Design review of a helical minibinder against a bacterial DUF4376 protein

A glutamate stands at the edge of the binding site on this bacterial DUF4376 domain-containing protein, offering a negative charge beside a long helical face of mostly nonpolar and uncharged side chains. A 64-residue minibinder was edited against this site, each variant being made from the best design so far and compared with it. All structures and outcomes here came from computational prediction, and none was tested by experiment.

Target sequence: MSIDWTKVVTPADKFEQARERKYQEISQAYKEHVAGSVMTSLGFPMQFDMKDSLMVEGAIKIAQASGATTIYLTDAEDVTHYDIPLADAQTVLLEMSTAFAQAHAKKQLLRDDISEAQTKSDLDSISW

Starting binder sequence: SKDYWEAFLERIIEMLERMVEQGSEGVDEEIFEALLNLAKRADDEELKERVREALRRWRERRRR

A model of the two together, with the target as the first chain:
Amino acid sequence: MSIDWTKVVTPADKFEQARERKYQEISQAYKEHVAGSVMTSLGFPMQFDMKDSLMVEGAIKIAQASGATTIYLTDAEDVTHYDIPLADAQTVLLEMSTAFAQAHAKKQLLRDDISEAQTKSDLDSISW
Amino acid sequence: SKDYWEAFLERIIEMLERMVEQGSEGVDEEIFEALLNLAKRADDEELKERVREALRRWRERRRR
């Protein structure tokens, strides 16, 4: 009886499987995080994925172009807030955009850590 | 890629700079700390300096 070493799961193979599992864990945690909301300084939660920031920025620009001084914002609980001054809307946009950038940067940092890991202990220390 | 993320971060920092120049009350020390940390993670010395300069100008306006 001969062993076909090309079919044996080696310790290196098991480590790479662990690396892939950690990568998927971090990717899923990121997706769950950006699917949530961030509490804004106006006291209501906003969805803050990149598309949400682009929509708010667009609403502000349209209002500016039309001479409007307020906009409305629909929050993460599907509640619409009317008559929001443009200055306050700009603050909310800054808060939403920063929250997204923080989440994205955390994901990238952890992915770099996963790529640089050399042991199972290294991988186990990486979490969202 | 790094180019898309850095462009997005730069757009946020430009927004911060304009809000500081306009005397916006919607900026606080927590946001400066967050953006400085993001610029550090991007390893972008120019963006870090822009956040620090904006913070300095913001503090000067508050002392009037």

At the start, the binder's first helix laid W5, F8, I12, M15 and M19 along the target helix running from Q90 to A105. Binder F8 also reached target M50, and binder R11 formed a salt bridge with the glutamate, E57. From the binder's second helix, I31 rested on target L94 and T98, and L38 on target A101 and Q102. All edits below are in the binder.

With W5L, in the first helix, predicted affinity was lower. The tryptophan had covered target H104 and A105 and made a hydrogen bond to H104. Leucine, smaller and without a side-chain donor, kept only the packing on H104. Reduced coverage of this end of the site may explain the loss.

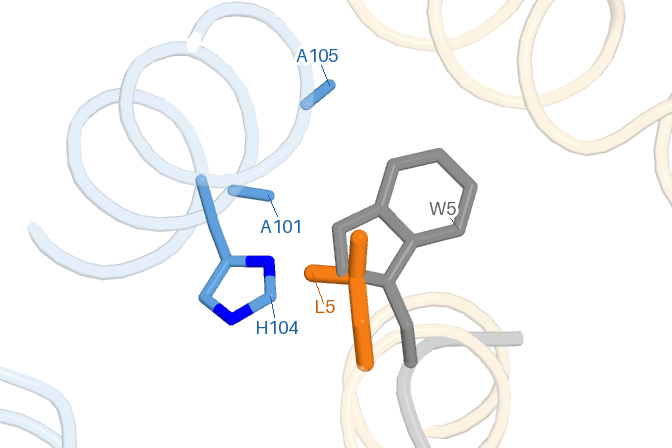
W5L beside target A101, H104 and A105, with the old side chain in gray, the new one in orange and target residues in blue. Dashes in these pictures mark polar contacts in a single prediction; the description keeps to bonds found in a majority of the models.

F8I, a turn further along, also gave a predicted loss. The phenylalanine ring had lain against target M50, S97, F100 and A101, whereas isoleucine reached only M50 and F100. A short, branched side chain probably filled this broad patch less well, and a new salt bridge from binder R41 to target D112 did not make up the difference.

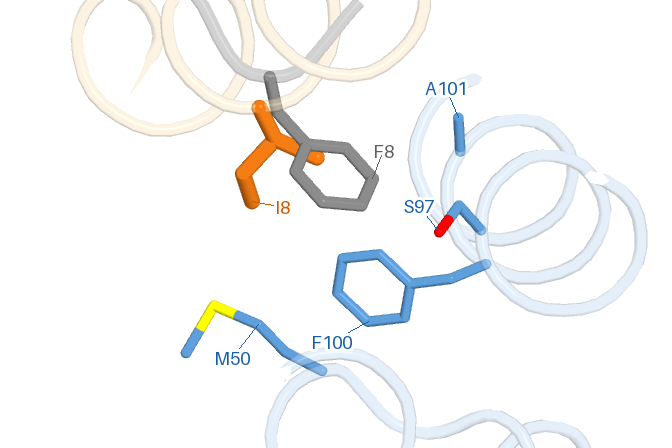
F8I among target M50, S97, F100 and A101.

The pair W5Q/F8Y was expected to reduce affinity. Tyrosine preserved the ring's contacts with target M50, S97, F100 and A101, while glutamine held on to A105 but lost both packing and hydrogen bonding with H104. The contacts pointed toward position 5, although a cost from the added tyrosine hydroxyl could not be excluded.

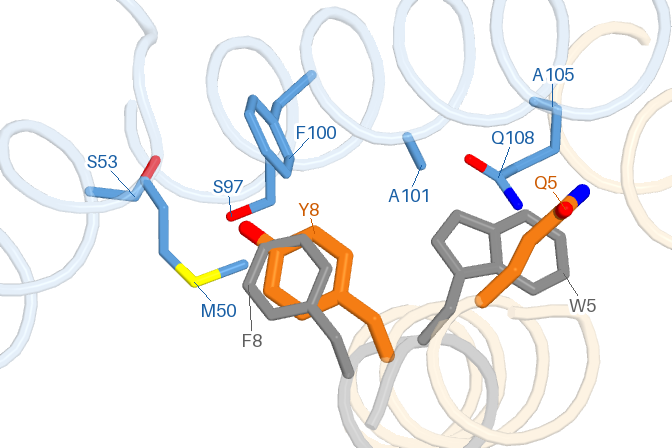
W5Q/F8Y with target M50, F100, A101, A105 and nearby residues.

R11M/L16F, both in the first helix, brought a large predicted loss. Before the edits, R11 had paired with target E57 and L16 had only grazed target L94. Afterward the binder could not be placed reliably, so there were no new contacts to interpret. Methionine cannot form a salt bridge and phenylalanine needs more room than leucine, so either edit could have been responsible.

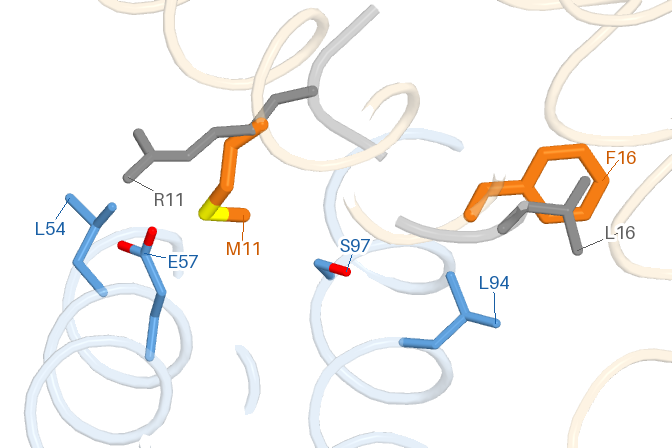
R11M/L16F near target L54, E57, L94 and S97.

Predicted affinity fell with W5R. Arginine gave up the tryptophan's contacts with target H104 and A105 and merely brushed Q108. Although long and able to donate hydrogen bonds, this flexible, charged side chain apparently could not substitute for a nonpolar surface lying against the helix.

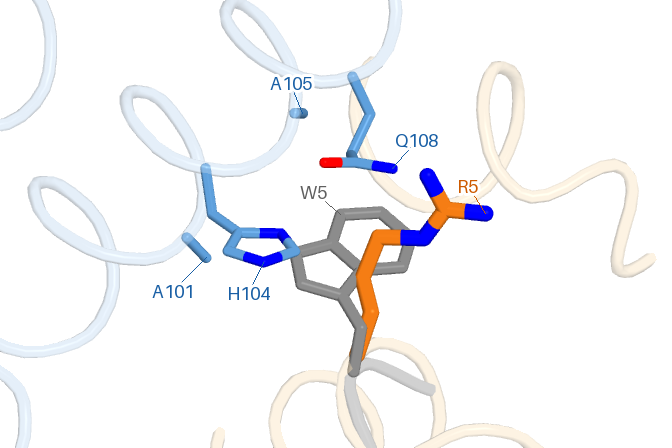
W5R near target A101, H104, A105 and Q108.

F8S was predicted to be severely damaging. Serine made no lasting contact with the target, abandoning the patch formed by M50, S97, F100 and A101. Binder Y4 came to rest on target F100, but this was seemingly a poor replacement for a large hydrophobic side chain at position 8.

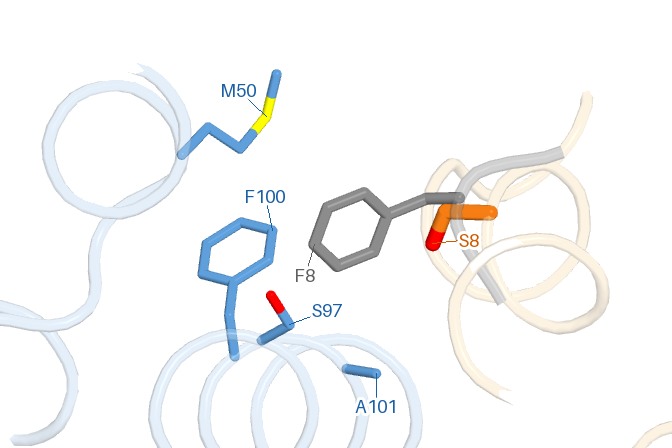
F8S facing target M50, S97, F100 and A101.

For F8L, predicted affinity was lower. Leucine stayed against target F100 and A101 but let go of M50 and S97. Like isoleucine, it covered only part of the ring's footprint, suggesting that size and shape mattered here as well as hydrophobicity.

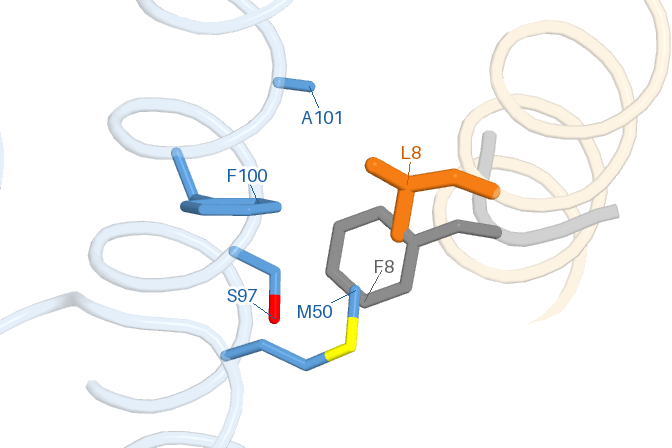
F8L with target M50, S97, F100 and A101.

M15L/L38K, with an edit in each helix, lowered predicted affinity sharply. L15 retained methionine's contacts with target Q90, L93 and L94. K38 kept A101 but left Q102, packing instead on H104 and A105 and hydrogen bonding to H104 and Q108. The extra bonds did not rescue the variant. Placing a charge where leucine had been packed was the likelier cost, though the edits were not separated.

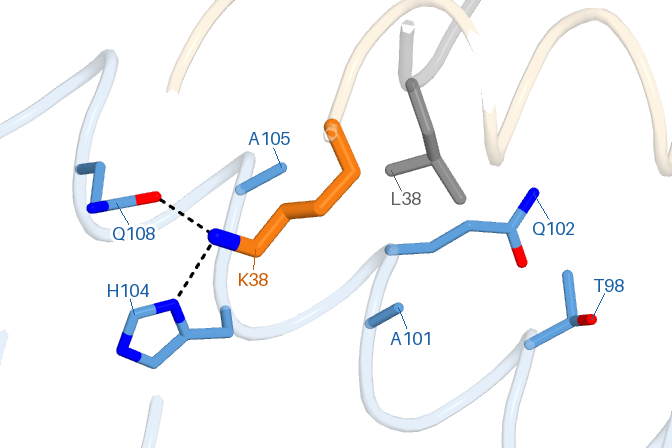
L38K among target A101, Q102, H104, A105 and Q108.

A large predicted loss followed I12N, in the middle of the first helix. Isoleucine had sat against target S97, and with asparagine no dependable binding arrangement emerged. Asparagine is polar and a relatively poor helix former, so it may have disturbed the interface, the binder's own fold or both. A polar neighbour on the target did not make a polar replacement suitable.

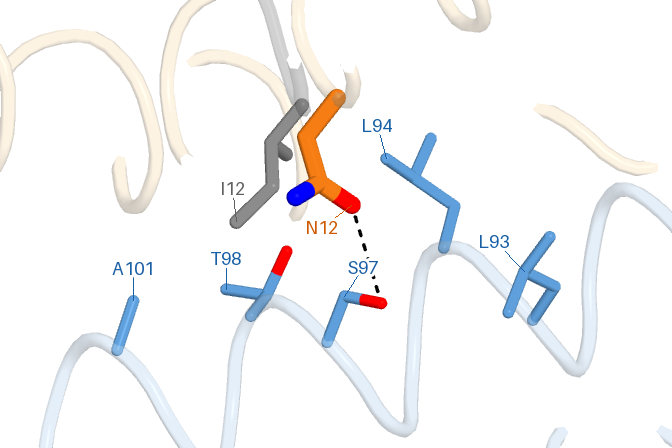
I12N opposite target L93, L94, S97 and A101.

D28P, in the loop between the binder's first two helices, was expected to enhance affinity. Aspartate had made no persistent contact, whereas proline packed against target T91. Binder L16 also settled onto target L94, and I31 onto E95. Proline may have helped by stiffening the loop and removing a negative charge near E95. This variant became the best design so far.

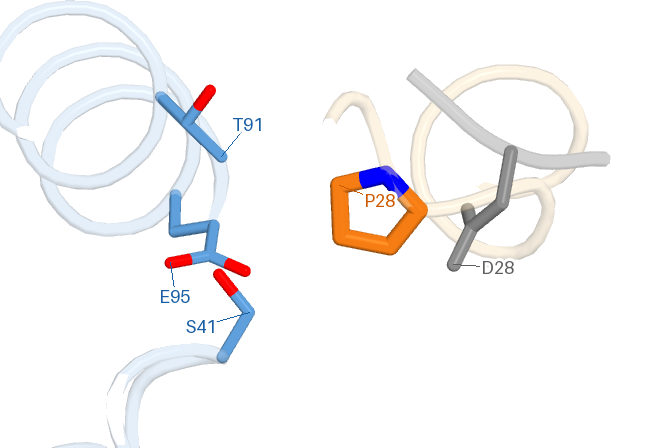
D28P near target S41, T91 and E95.

With F8T/P28H, predicted affinity dropped steeply. In the proline design, F8 had packed on target M50, F100 and A101, but threonine scarcely reached A101. Histidine traded proline's packing on T91 for a hydrogen bond to E95, and binder L16 lost L94. The result resembled that of F8S, although removing the proline may have added to it. F8 and P28 were kept.

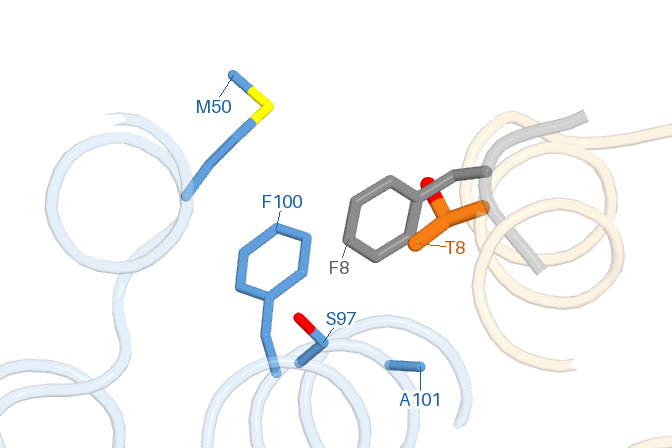
F8T facing target M50, S97, F100 and A101.

R11Q/A34V was predicted to be strongly damaging. Neutral glutamine lost the salt bridge to target E57 and found no stable partner. In the second helix, valine packed on target T98 and Q102, which alanine had only skimmed. Both variants that removed R11 thus fared badly, consistent with a valuable charge pair, but each carried another edit, and valine's branching could itself have strained the helix.

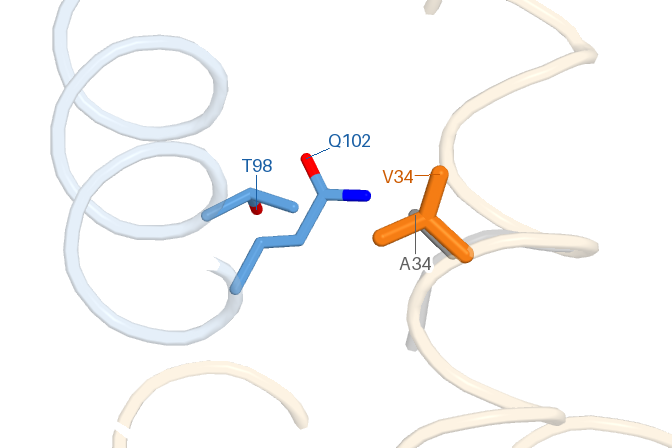
A34V beside target T98 and Q102.

Predicted affinity rose with M15L/R18E, both in the first helix. M15 had by then been touching target L93 and L94, and leucine added Q90. R18 had lacked a regular partner, while glutamate accepted a hydrogen bond from Q90. The backbone of binder G26 also bonded to target T91, though F8 lost A101 and I31 lost E95. A better fit around Q90 was a plausible cause, with the credit undivided between the edits. Both were carried forward, and leucine's success here cast further suspicion on L38K in the earlier pair.

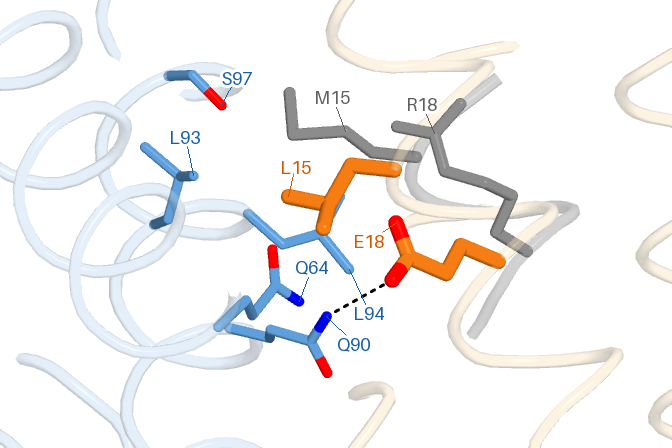
M15L/R18E with target Q64, Q90, L93, L94 and S97.

M19I/R41I produced a predicted gain. In the first helix, I19 kept methionine's contacts with target Q90 and L94 but gave up T91. In the second, R41 had hardly touched A105 and K106, whereas isoleucine packed on A105 and L109. Binder W5 gained a hydrogen bond to the backbone of target A101, F8 regained A101 and I31 regained E95, while the G26 bond disappeared. Extending the nonpolar interface to L109 seemed the likeliest benefit, but neither edit was tested alone. Both joined the best design so far.

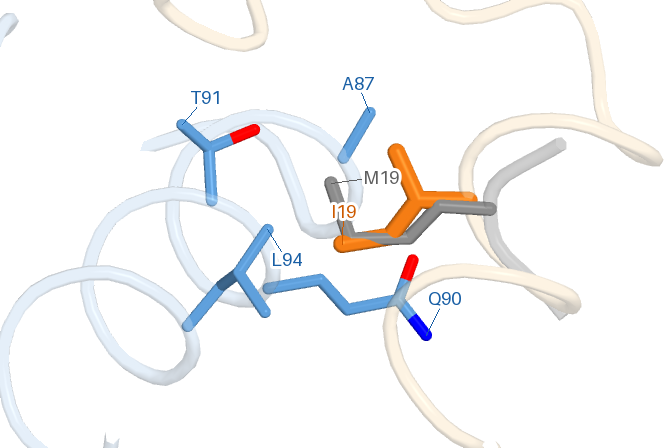
M19I near target A87, Q90, T91 and L94.

W5L/L9V was predicted to be tolerated, with affinity about unchanged. L5 lost the hydrogen bond to the backbone of target A101 but packed on both H104 and A105, unlike in the earlier W5L variant. Position 9 stayed clear of the target as either leucine or valine, and binder L35 lost target T98. Keeping A105 covered may explain the milder result, though both the background and the accompanying edit differed. The variant was not adopted.

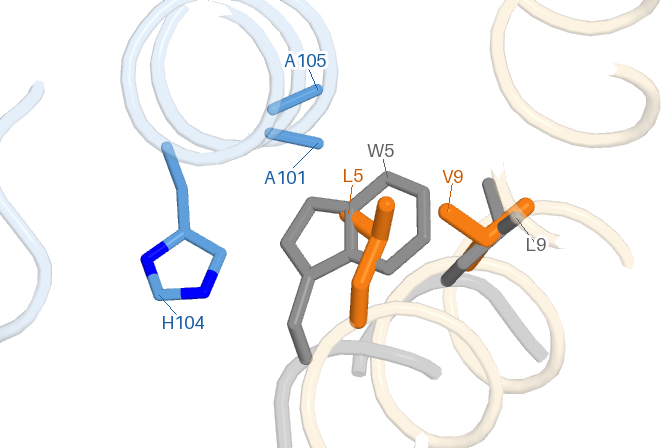
W5L/L9V near target A101, H104 and A105.

Predicted affinity was much lower for L16F/L38N. F16 packed on target L94 as leucine had, while N38 kept A101 and lost Q102. Further away, binder W5 lost A105 and its bond to A101, and Y4 lost M50, suggesting a shift in how the binder sat. A polar residue at 38 had again accompanied a large loss, but so had phenylalanine at 16, leaving the cause unresolved.

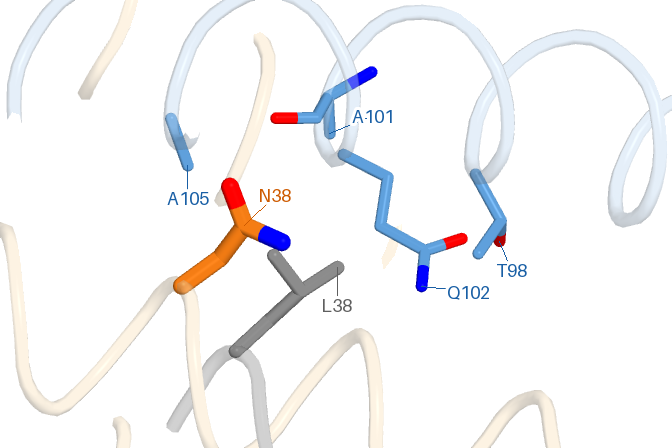
L38N with target T98, A101, Q102 and A105.

E21G/S24N left predicted affinity essentially the same. Position 21, in the first helix, made no sustained target contact before or after. In the loop, S24 had lightly touched target T91, and asparagine hydrogen bonded to T91 and the backbone of A87, while binder Y4 lost M50. Bonds at the rim compete with water, and glycine can weaken a helix, so small effects may have cancelled. These edits were not kept.

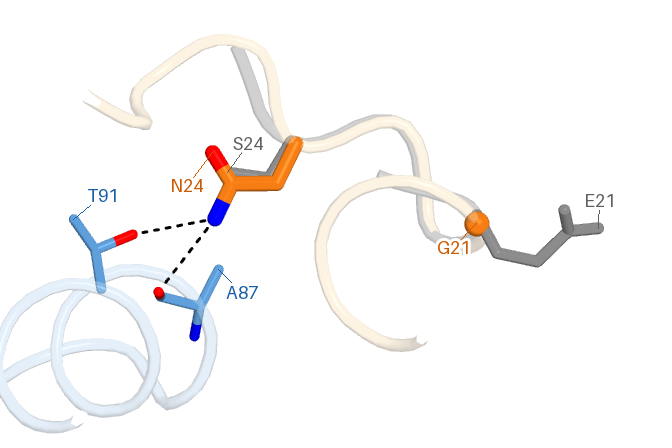
E21G/S24N near target A87 and T91.

The best design overall carried M15L/R18E/M19I/D28P/R41I. Its predicted affinity was far higher than that of the starting design, and its interface was modelled with confidence.

Final binder sequence: SKDYWEAFLERIIELLEEIVEQGSEGVPEEIFEALLNLAKIADDEELKERVREALRRWRERRRR

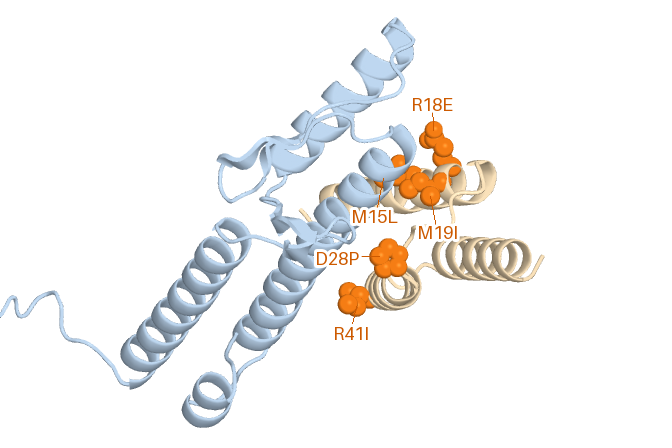
The whole final complex, with the target in pale blue, the binder in pale orange and side chains that differ from the start as orange spheres.

For this target, the predictions favored a continuous nonpolar strip along the helix from Q90 to L109. The clearest preferences were for phenylalanine at binder position 8, against target M50, S97, F100 and A101, and isoleucine rather than asparagine at 12, over S97. Position 5 did best with a hydrophobic side chain covering H104 and A105, either tryptophan or, in the later background, leucine. Binder L15, L16, I19, V27 and I31 surrounded target L94, with L35 on T98, L38 on A101 and Q102, and I41 on A105 and L109. Proline suited loop position 28, where it finally rested on target S41 and E95. At the edges, the predictions favored keeping R11 opposite E57 and E18 beside Q90, although the support for these, as for L15, L16, I19, L38 and I41, came from paired edits.

The predictions argued against smaller side chains at 8, polar ones at 5 or 12 and, less certainly, polar ones at 38, phenylalanine at 16 or loss of the charge at 11. New hydrogen bonds brought no predicted benefit in variants that gave up nonpolar packing to make them.